The target is cell division protein ZapA from Bacteroidota.

Target sequence: MSEKLKIKISIANRVYPLIIDPKKEESLRIAAQEINSLVKKIEENYSVQDKQDALAMCALQISANKKQSIIKDNELINELENKIDSINNLFNKK

Starting binder: QIRVRDDDAPEDFPPGSPDGLAARALQGAVDVINENDIDDPSDIALLLAVGLRIAEAIRKANQ

Structure prediction before any mutation:
Amino acid sequence: MSEKLKIKISIANRVYPLIIDPKKEESLRIAAQEINSLVKKIEENYSVQDKQDALAMCALQISANKKQSIIKDNELINELENKIDSINNLFNKK
Amino acid sequence: QIRVRDDDAPEDFPPGSPDGLAARALQGAVDVINENDIDDPSDIALLLAVGLRIAEAIRKANQ
Repeated sequence: MSEKLKIKISIANRVYPLIIDPKKEESLRIAAQEINSLVKKIEENYSVQDKQDALAMCALQISANKKQSIIKDNELINELENKIDSINNLFNKK
Repeated sequence: QIRVRDDDAPEDFPPGSPDGLAARALQGAVDVINENDIDDPSDIALLLAVGLRIAEAIRKANQ
């Protein structure tokens, strides 16, 4: 029986409703805490004007700290971009 | 089946609103994490951070 769990997670001062695999809840919450810590440090140490830039710097710092990462596999990044591009296209298409 | 946790969290966003579309973008990152069985918290954090950056871009473009 496939089971999904709806949670609400606070990340970068926003609360997001997410539907997750229950087995991944702990890992997702740990990941959110890492993002929150890094974003706070970035905002404290740099004159960052918007959250988009702070989150880009956060992603770069996480990537730079990893010695072996599947995220260096561009296929996963491309998959994420494709899923999100359909949402942007709905907003931009007239 | 979807069970719900965190009942004391803020209300859901309207689906067509900028916040709703931004939340769907982050759900896309979670879907990638699940579809590829990614378990390492730092790998998850990287994917979430990329998704969050895009969610902020959606909000900004639609304010």

Every structure and binding outcome here comes from computation rather than experiment.

## Trial 1: A23G

A23, in the binder's first helix, only grazes target Y16 and P17. Consider A23G, which is predicted to leave binding about the same. Glycine still grazes Y16, suggesting that the methyl group adds little. The starting design stays.

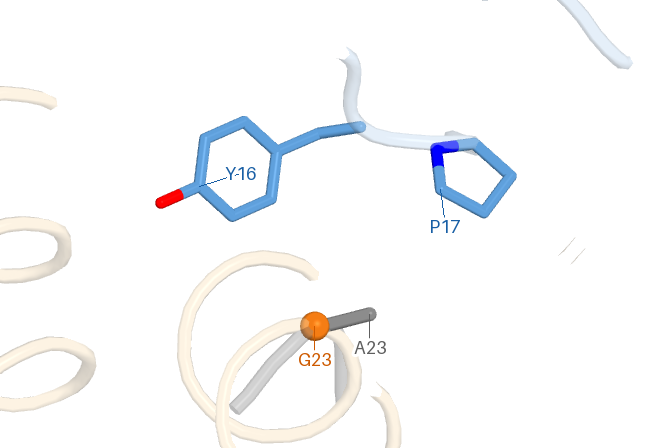
A23G beside target Y16 and P17, with old side chains gray, new ones orange and target residues blue. Only one of the repeated predictions is pictured each time, with dashes for its possible hydrogen bonds; the discussion ignores those that don't recur across predictions.

## Trial 2: L52Q

L52, in the binder's second helix, rests against target I11, Y16, I35 and L55. Against the best design so far, L52Q loses heavily on predicted affinity. Glutamine hydrogen-bonds to Y16 and the I11 backbone but leaves I35. Those bonds probably cannot repay the cost of burying a polar amide among hydrophobic residues.

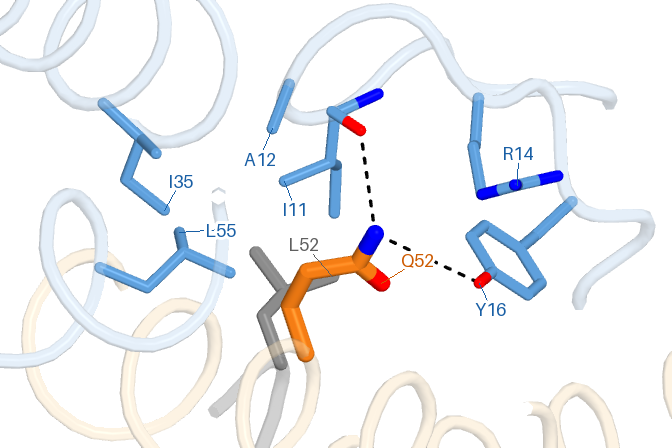
L52Q among target I11, Y16, I35 and L55.

## Trial 3: E56R

One turn along, binder E56 forms a salt bridge with target R14 and touches K51 and Q52. Calculations indicate that E56R disfavors complex formation. Arginine still touches K51 but puts a positive charge beside R14, likely turning attraction into repulsion.

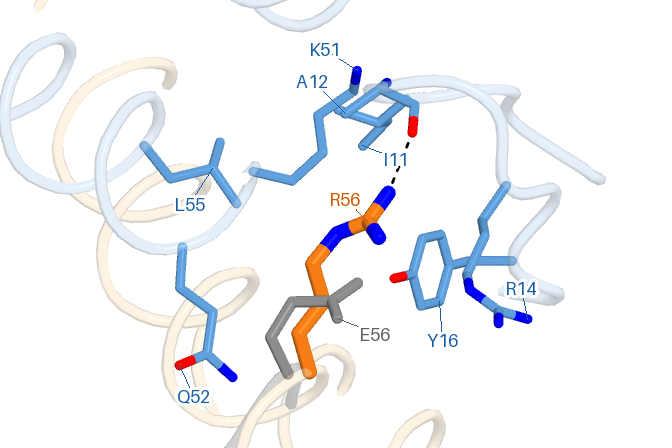
E56R near target R14, K51 and Q52.

## Trial 4: V4Q/V32I

V4, on the binder's strand, touches target K6, while first-helix V32 meets target E79, L80 and K83. Together, V4Q/V32I leaves modelled binding much as it was and is not kept. Glutamine retains K6, whereas isoleucine has no stable partner, so the V32 contacts may be dispensable.

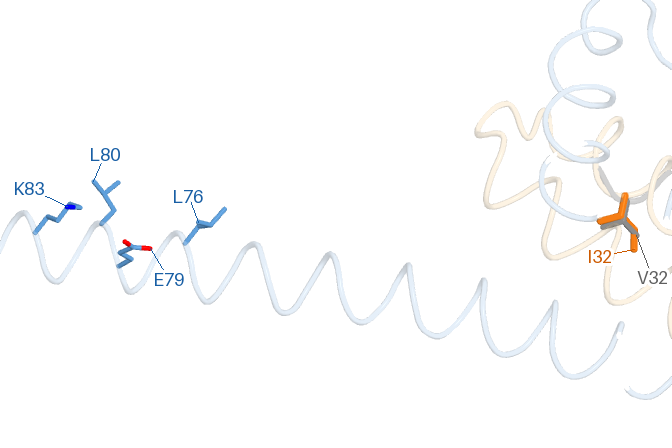
V32I beside target E79, L80 and K83.

## Trial 5: A9G/N34D

Binder loop residue A9 leans on target K8, and first-helix N34 brushes target I19, I20, D21 and K24. The A9G/N34D variant wins on predicted affinity and becomes the best design so far. The glycine backbone hydrogen-bonds to K8, while aspartate forms a salt bridge with target K4 and a hydrogen bond to the D21 backbone. These polar links may explain the gain, but neither mutation is tested alone.

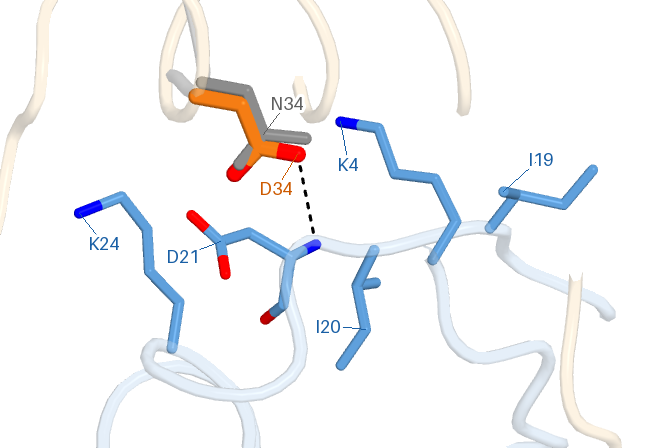
N34D near target K4, D21 and K24.

## Trial 6: I33A/D34Y/R53W

In the binder's helices, I33 touches target K24, D34 engages target K4 and D21, and R53 rests on target A56. Calculations rate I33A/D34Y/R53W as roughly neutral, and it is set aside. Alanine loses K24. Tyrosine gives up the salt bridge but covers target I20, D21 and K24, and tryptophan spreads over target Q52, L55 and A56. Added packing may offset the losses.

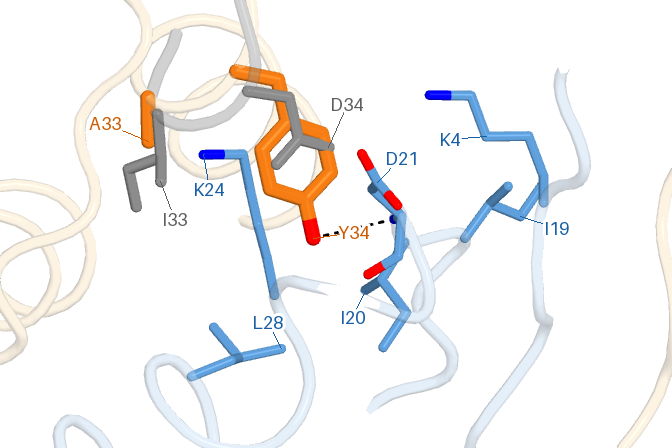
D34Y and I33A near target K4, I20, D21 and K24.

## Trial 7: L46P

Early in the binder's second helix, L46 contacts target A59, I62, S63 and D73. Consider L46P, which leaves predicted binding about level and is not adopted. Proline keeps only I62. It also usually strains helices, and the contacts do not explain why it is tolerated.

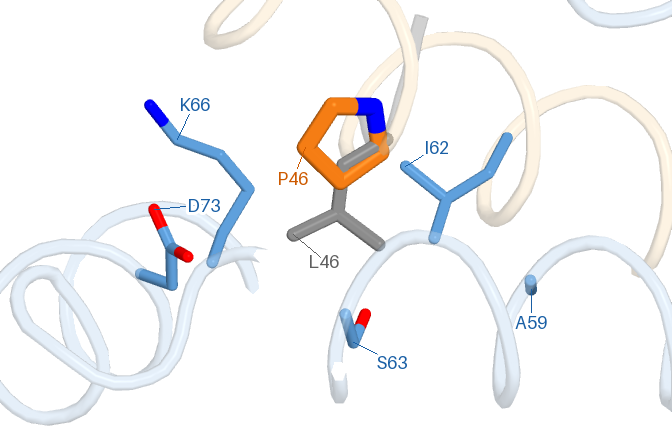
L46P beside target A59, I62, S63 and D73.

## Trial 8: R5F/D6P/R24L

Just past the binder's strand, R5 pairs backbones with target K6, touches L5 and forms a salt bridge with E25. Binder D6 skims target K8, and first-helix R24 skims target I87 and L90. Against the best design so far, R5F/D6P/R24L loses on computed affinity.

Phenylalanine touches target K6 and I19, proline has no lasting contact, and leucine meets I87. The E25 bridge disappears, as do the strand's backbone bonds to target K4. Disrupted strand pairing is a plausible cause, though no single mutation can be blamed.

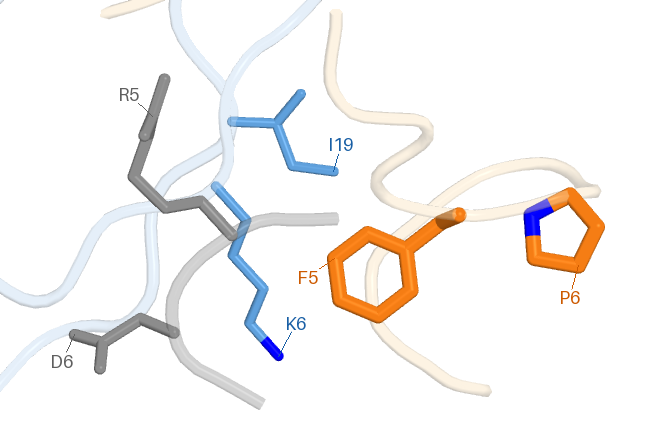
R5F and D6P near target K6 and I19, with the old binder overlaid on the new pose.

## Trial 9: R53W

R53W now comes alone, replacing the binder arginine that rests on target A56. Calculations find it about neutral for complex formation, so arginine stays. Tryptophan adds target Q52 and L55, but binder D19 loses a salt bridge to target R14. Extra bulk here seems to bring no net benefit.

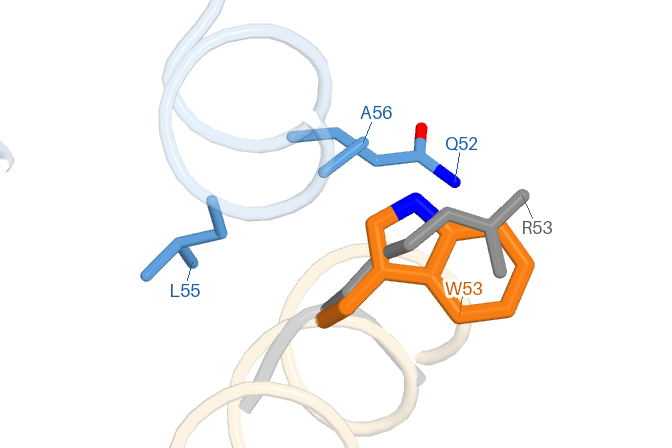
R53W against target Q52, L55 and A56.

## Trial 10: L52A

Binder L52 still sits among target I11, Y16, I35 and L55. Consider L52A, which improves predicted binding and is carried forward. Alanine touches only L55, while binder L26 now reaches target I11 and binder Q27 reaches target L18. A smaller side chain may let its neighbors settle closer, without burying a polar group as glutamine does.

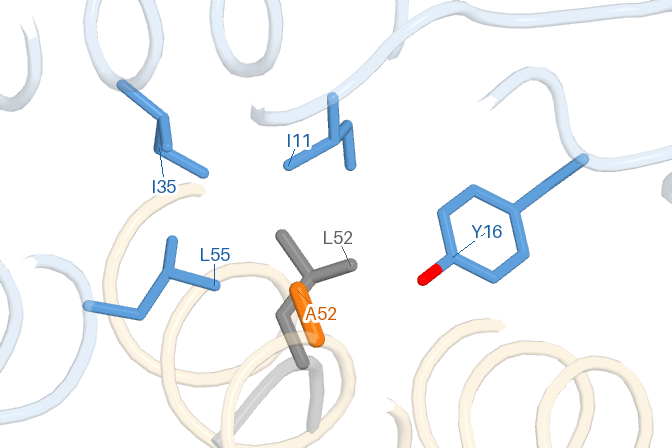
L52A among target I11, Y16, I35 and L55.

## Trial 11: V4E/L26V/R53V

On the binder's strand, V4 now only brushes target K6. In its helices, L26 contacts target I11, Y16 and L18, and R53 contacts target Q52, L55 and A56. The V4E/L26V/R53V variant roughly ties on predicted affinity and is dropped. Glutamate lies against K6, while the valines lose I11 and Q52 respectively. Either these changes matter little or they cancel.

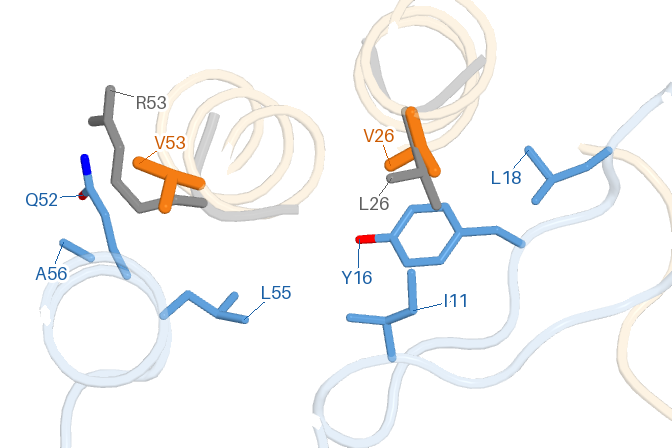
L26V and R53V near target I11, Y16, L18, Q52, L55 and A56.

## Trial 12: D31S

D31, in the binder's first helix, lies against target K83. Calculations indicate that D31S is about neutral, and aspartate remains. Serine also touches K83, suggesting that this contact needs no negative charge.

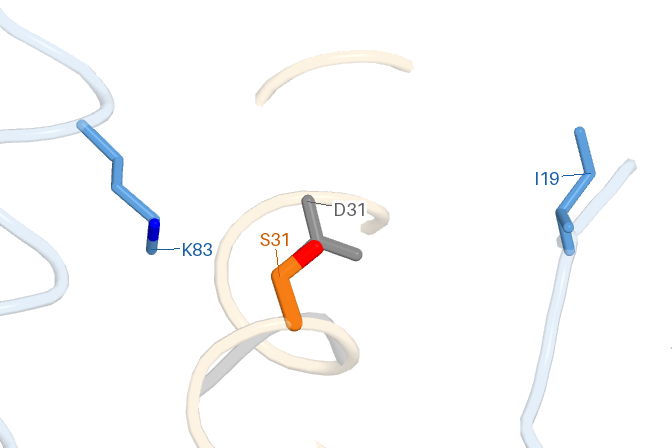
D31S near target I19 and K83.

## Trial 13: D6I/E56T

Binder loop residue D6 now hydrogen-bonds to the target K8 backbone and pairs with target R29, while binder E56 pairs with target R14. Together, D6I/E56T is expected to weaken binding. Isoleucine finds no stable partner, and threonine keeps only target K51 and Q52. The lost salt bridges are the likely cause, in line with E56R, although their shares cannot be separated.

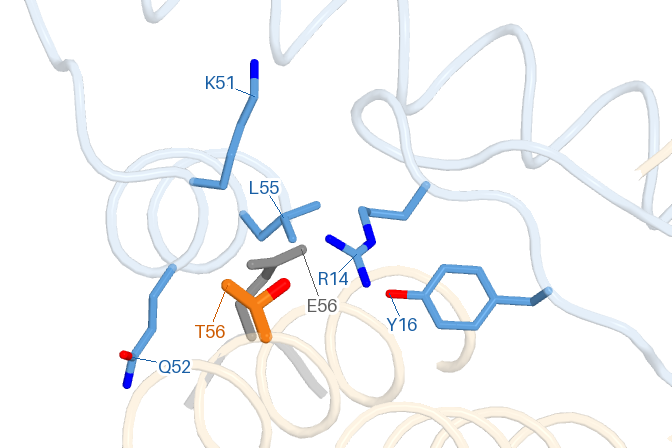
E56T near target R14, K51 and Q52.

## Trial 14: V4E/F13Y/R59I

Binder V4 brushes target K6, and loop residue F13 rests on target P17. Late in the second helix, binder R59 hydrogen-bonds to target Y16 but lies against the similarly charged target R14. The V4E/F13Y/R59I variant wins on modelled affinity and becomes the best design so far.

Glutamate contacts K6, tyrosine keeps P17 and adds a hydrogen bond to the target V15 backbone, and isoleucine touches R14 without opposing its charge. The new bond and the relieved repulsion could both help, but no mutation is isolated.

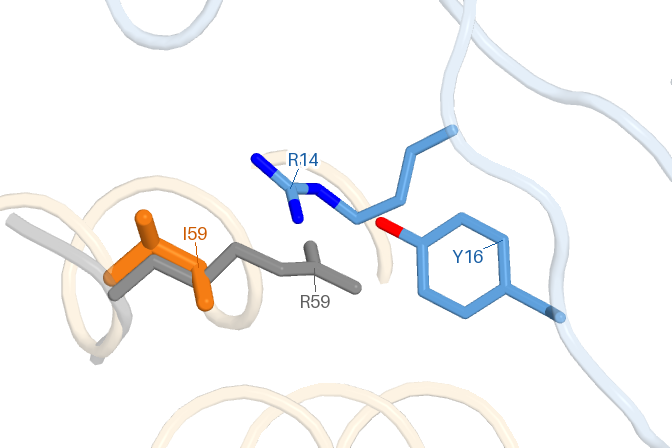
R59I beside target R14 and Y16.

## Trial 15: A49V

Midway along the binder's second helix, A49 fits against target I35 and A59. Calculations indicate that A49V disfavors the complex. Valine adds target L55 and C58, yet distant binder residues I2 and R5 lose contacts. Its branched side chain may crowd a snug site and shift the binder.

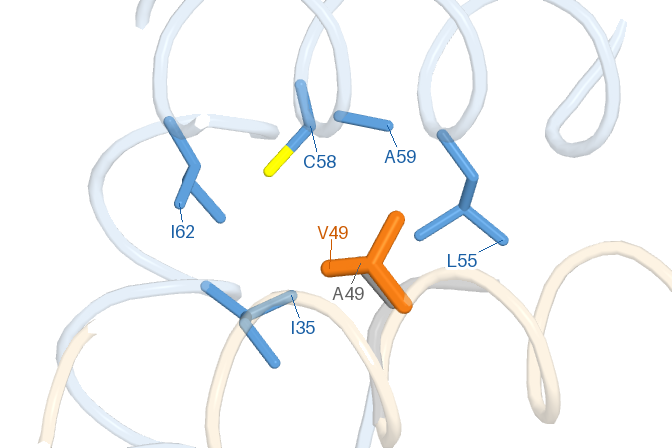
A49V among target I35, L55, C58 and A59.

## Trial 16: S42D

Near the start of that helix, binder S42 touches target K66. Consider S42D, which worsens predicted binding. Aspartate still touches K66 but forms no salt bridge, and it sits close to target E34, which probably repels it.

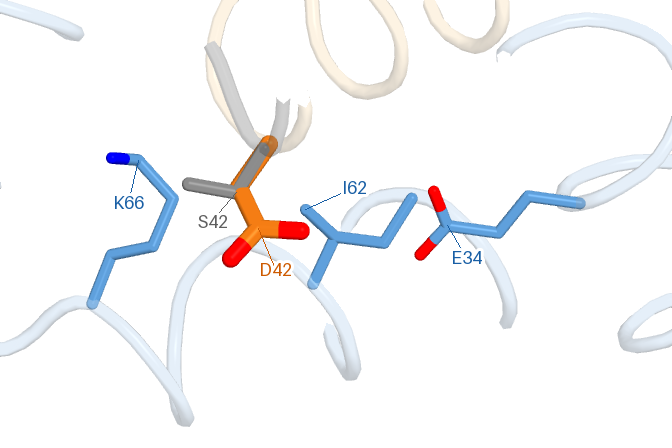
S42D near target E34, I62 and K66.

## Trial 17: D7G

Binder loop residue D7 now rests on target K8, hydrogen-bonds to its backbone and forms a salt bridge with target R29. Against the best design so far, D7G loses on predicted affinity. Glycine makes a backbone hydrogen bond to K8, and binder D6 takes over R29, so contacts explain the loss poorly. A more flexible loop may cost more to hold in place.

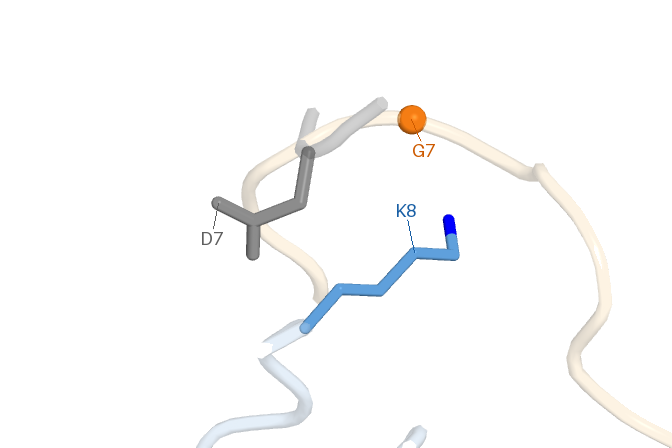
D7G beside target K8, with the old binder overlaid on the new pose.

## The resulting design

The overall best comes from trial 14 and carries V4E/A9G/F13Y/N34D/L52A/R59I. It is predicted to bind far better than the start, with a confidently modelled interface.

Final sequence: QIRERDDDGPEDYPPGSPDGLAARALQGAVDVIDENDIDDPSDIALLLAVGARIAEAIIKANQ

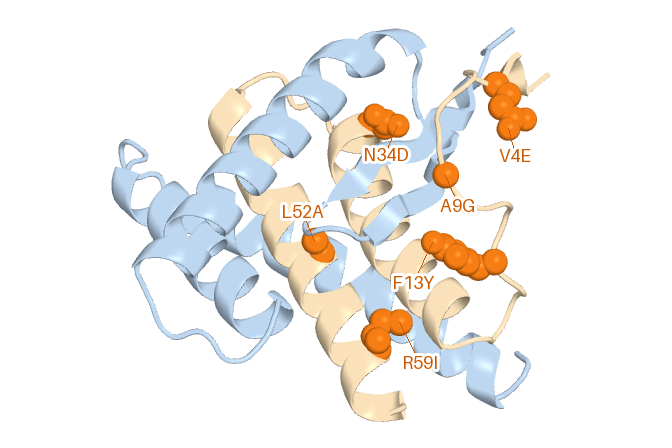
The final complex, with the target pale blue, the binder pale orange and side chains that differ from the start as orange spheres.

## What ZapA wants from a binder

The predictions favor a binder whose R3 and R5 pair backbones with the target strand at K4 and K6 and offer positive charge to target E3 and E25. The following loop does better with aspartate than glycine at 7. Binder G9 with D34, and E4 with Y13 and I59, are supported only as groups.

In the helices, the favored design sets hydrophobic binder L26 and V30 against target L18, with small nonpolar residues at 49 and 52 facing target I35, A59 and L55. Near target R14, the predictions favor an acidic residue at binder position 56 and possibly an uncharged one at 59.

They argue against a polar amide at binder position 52, extra bulk at 49, positive charge at 56, negative charge at 42 and changes that loosen the strand pairing.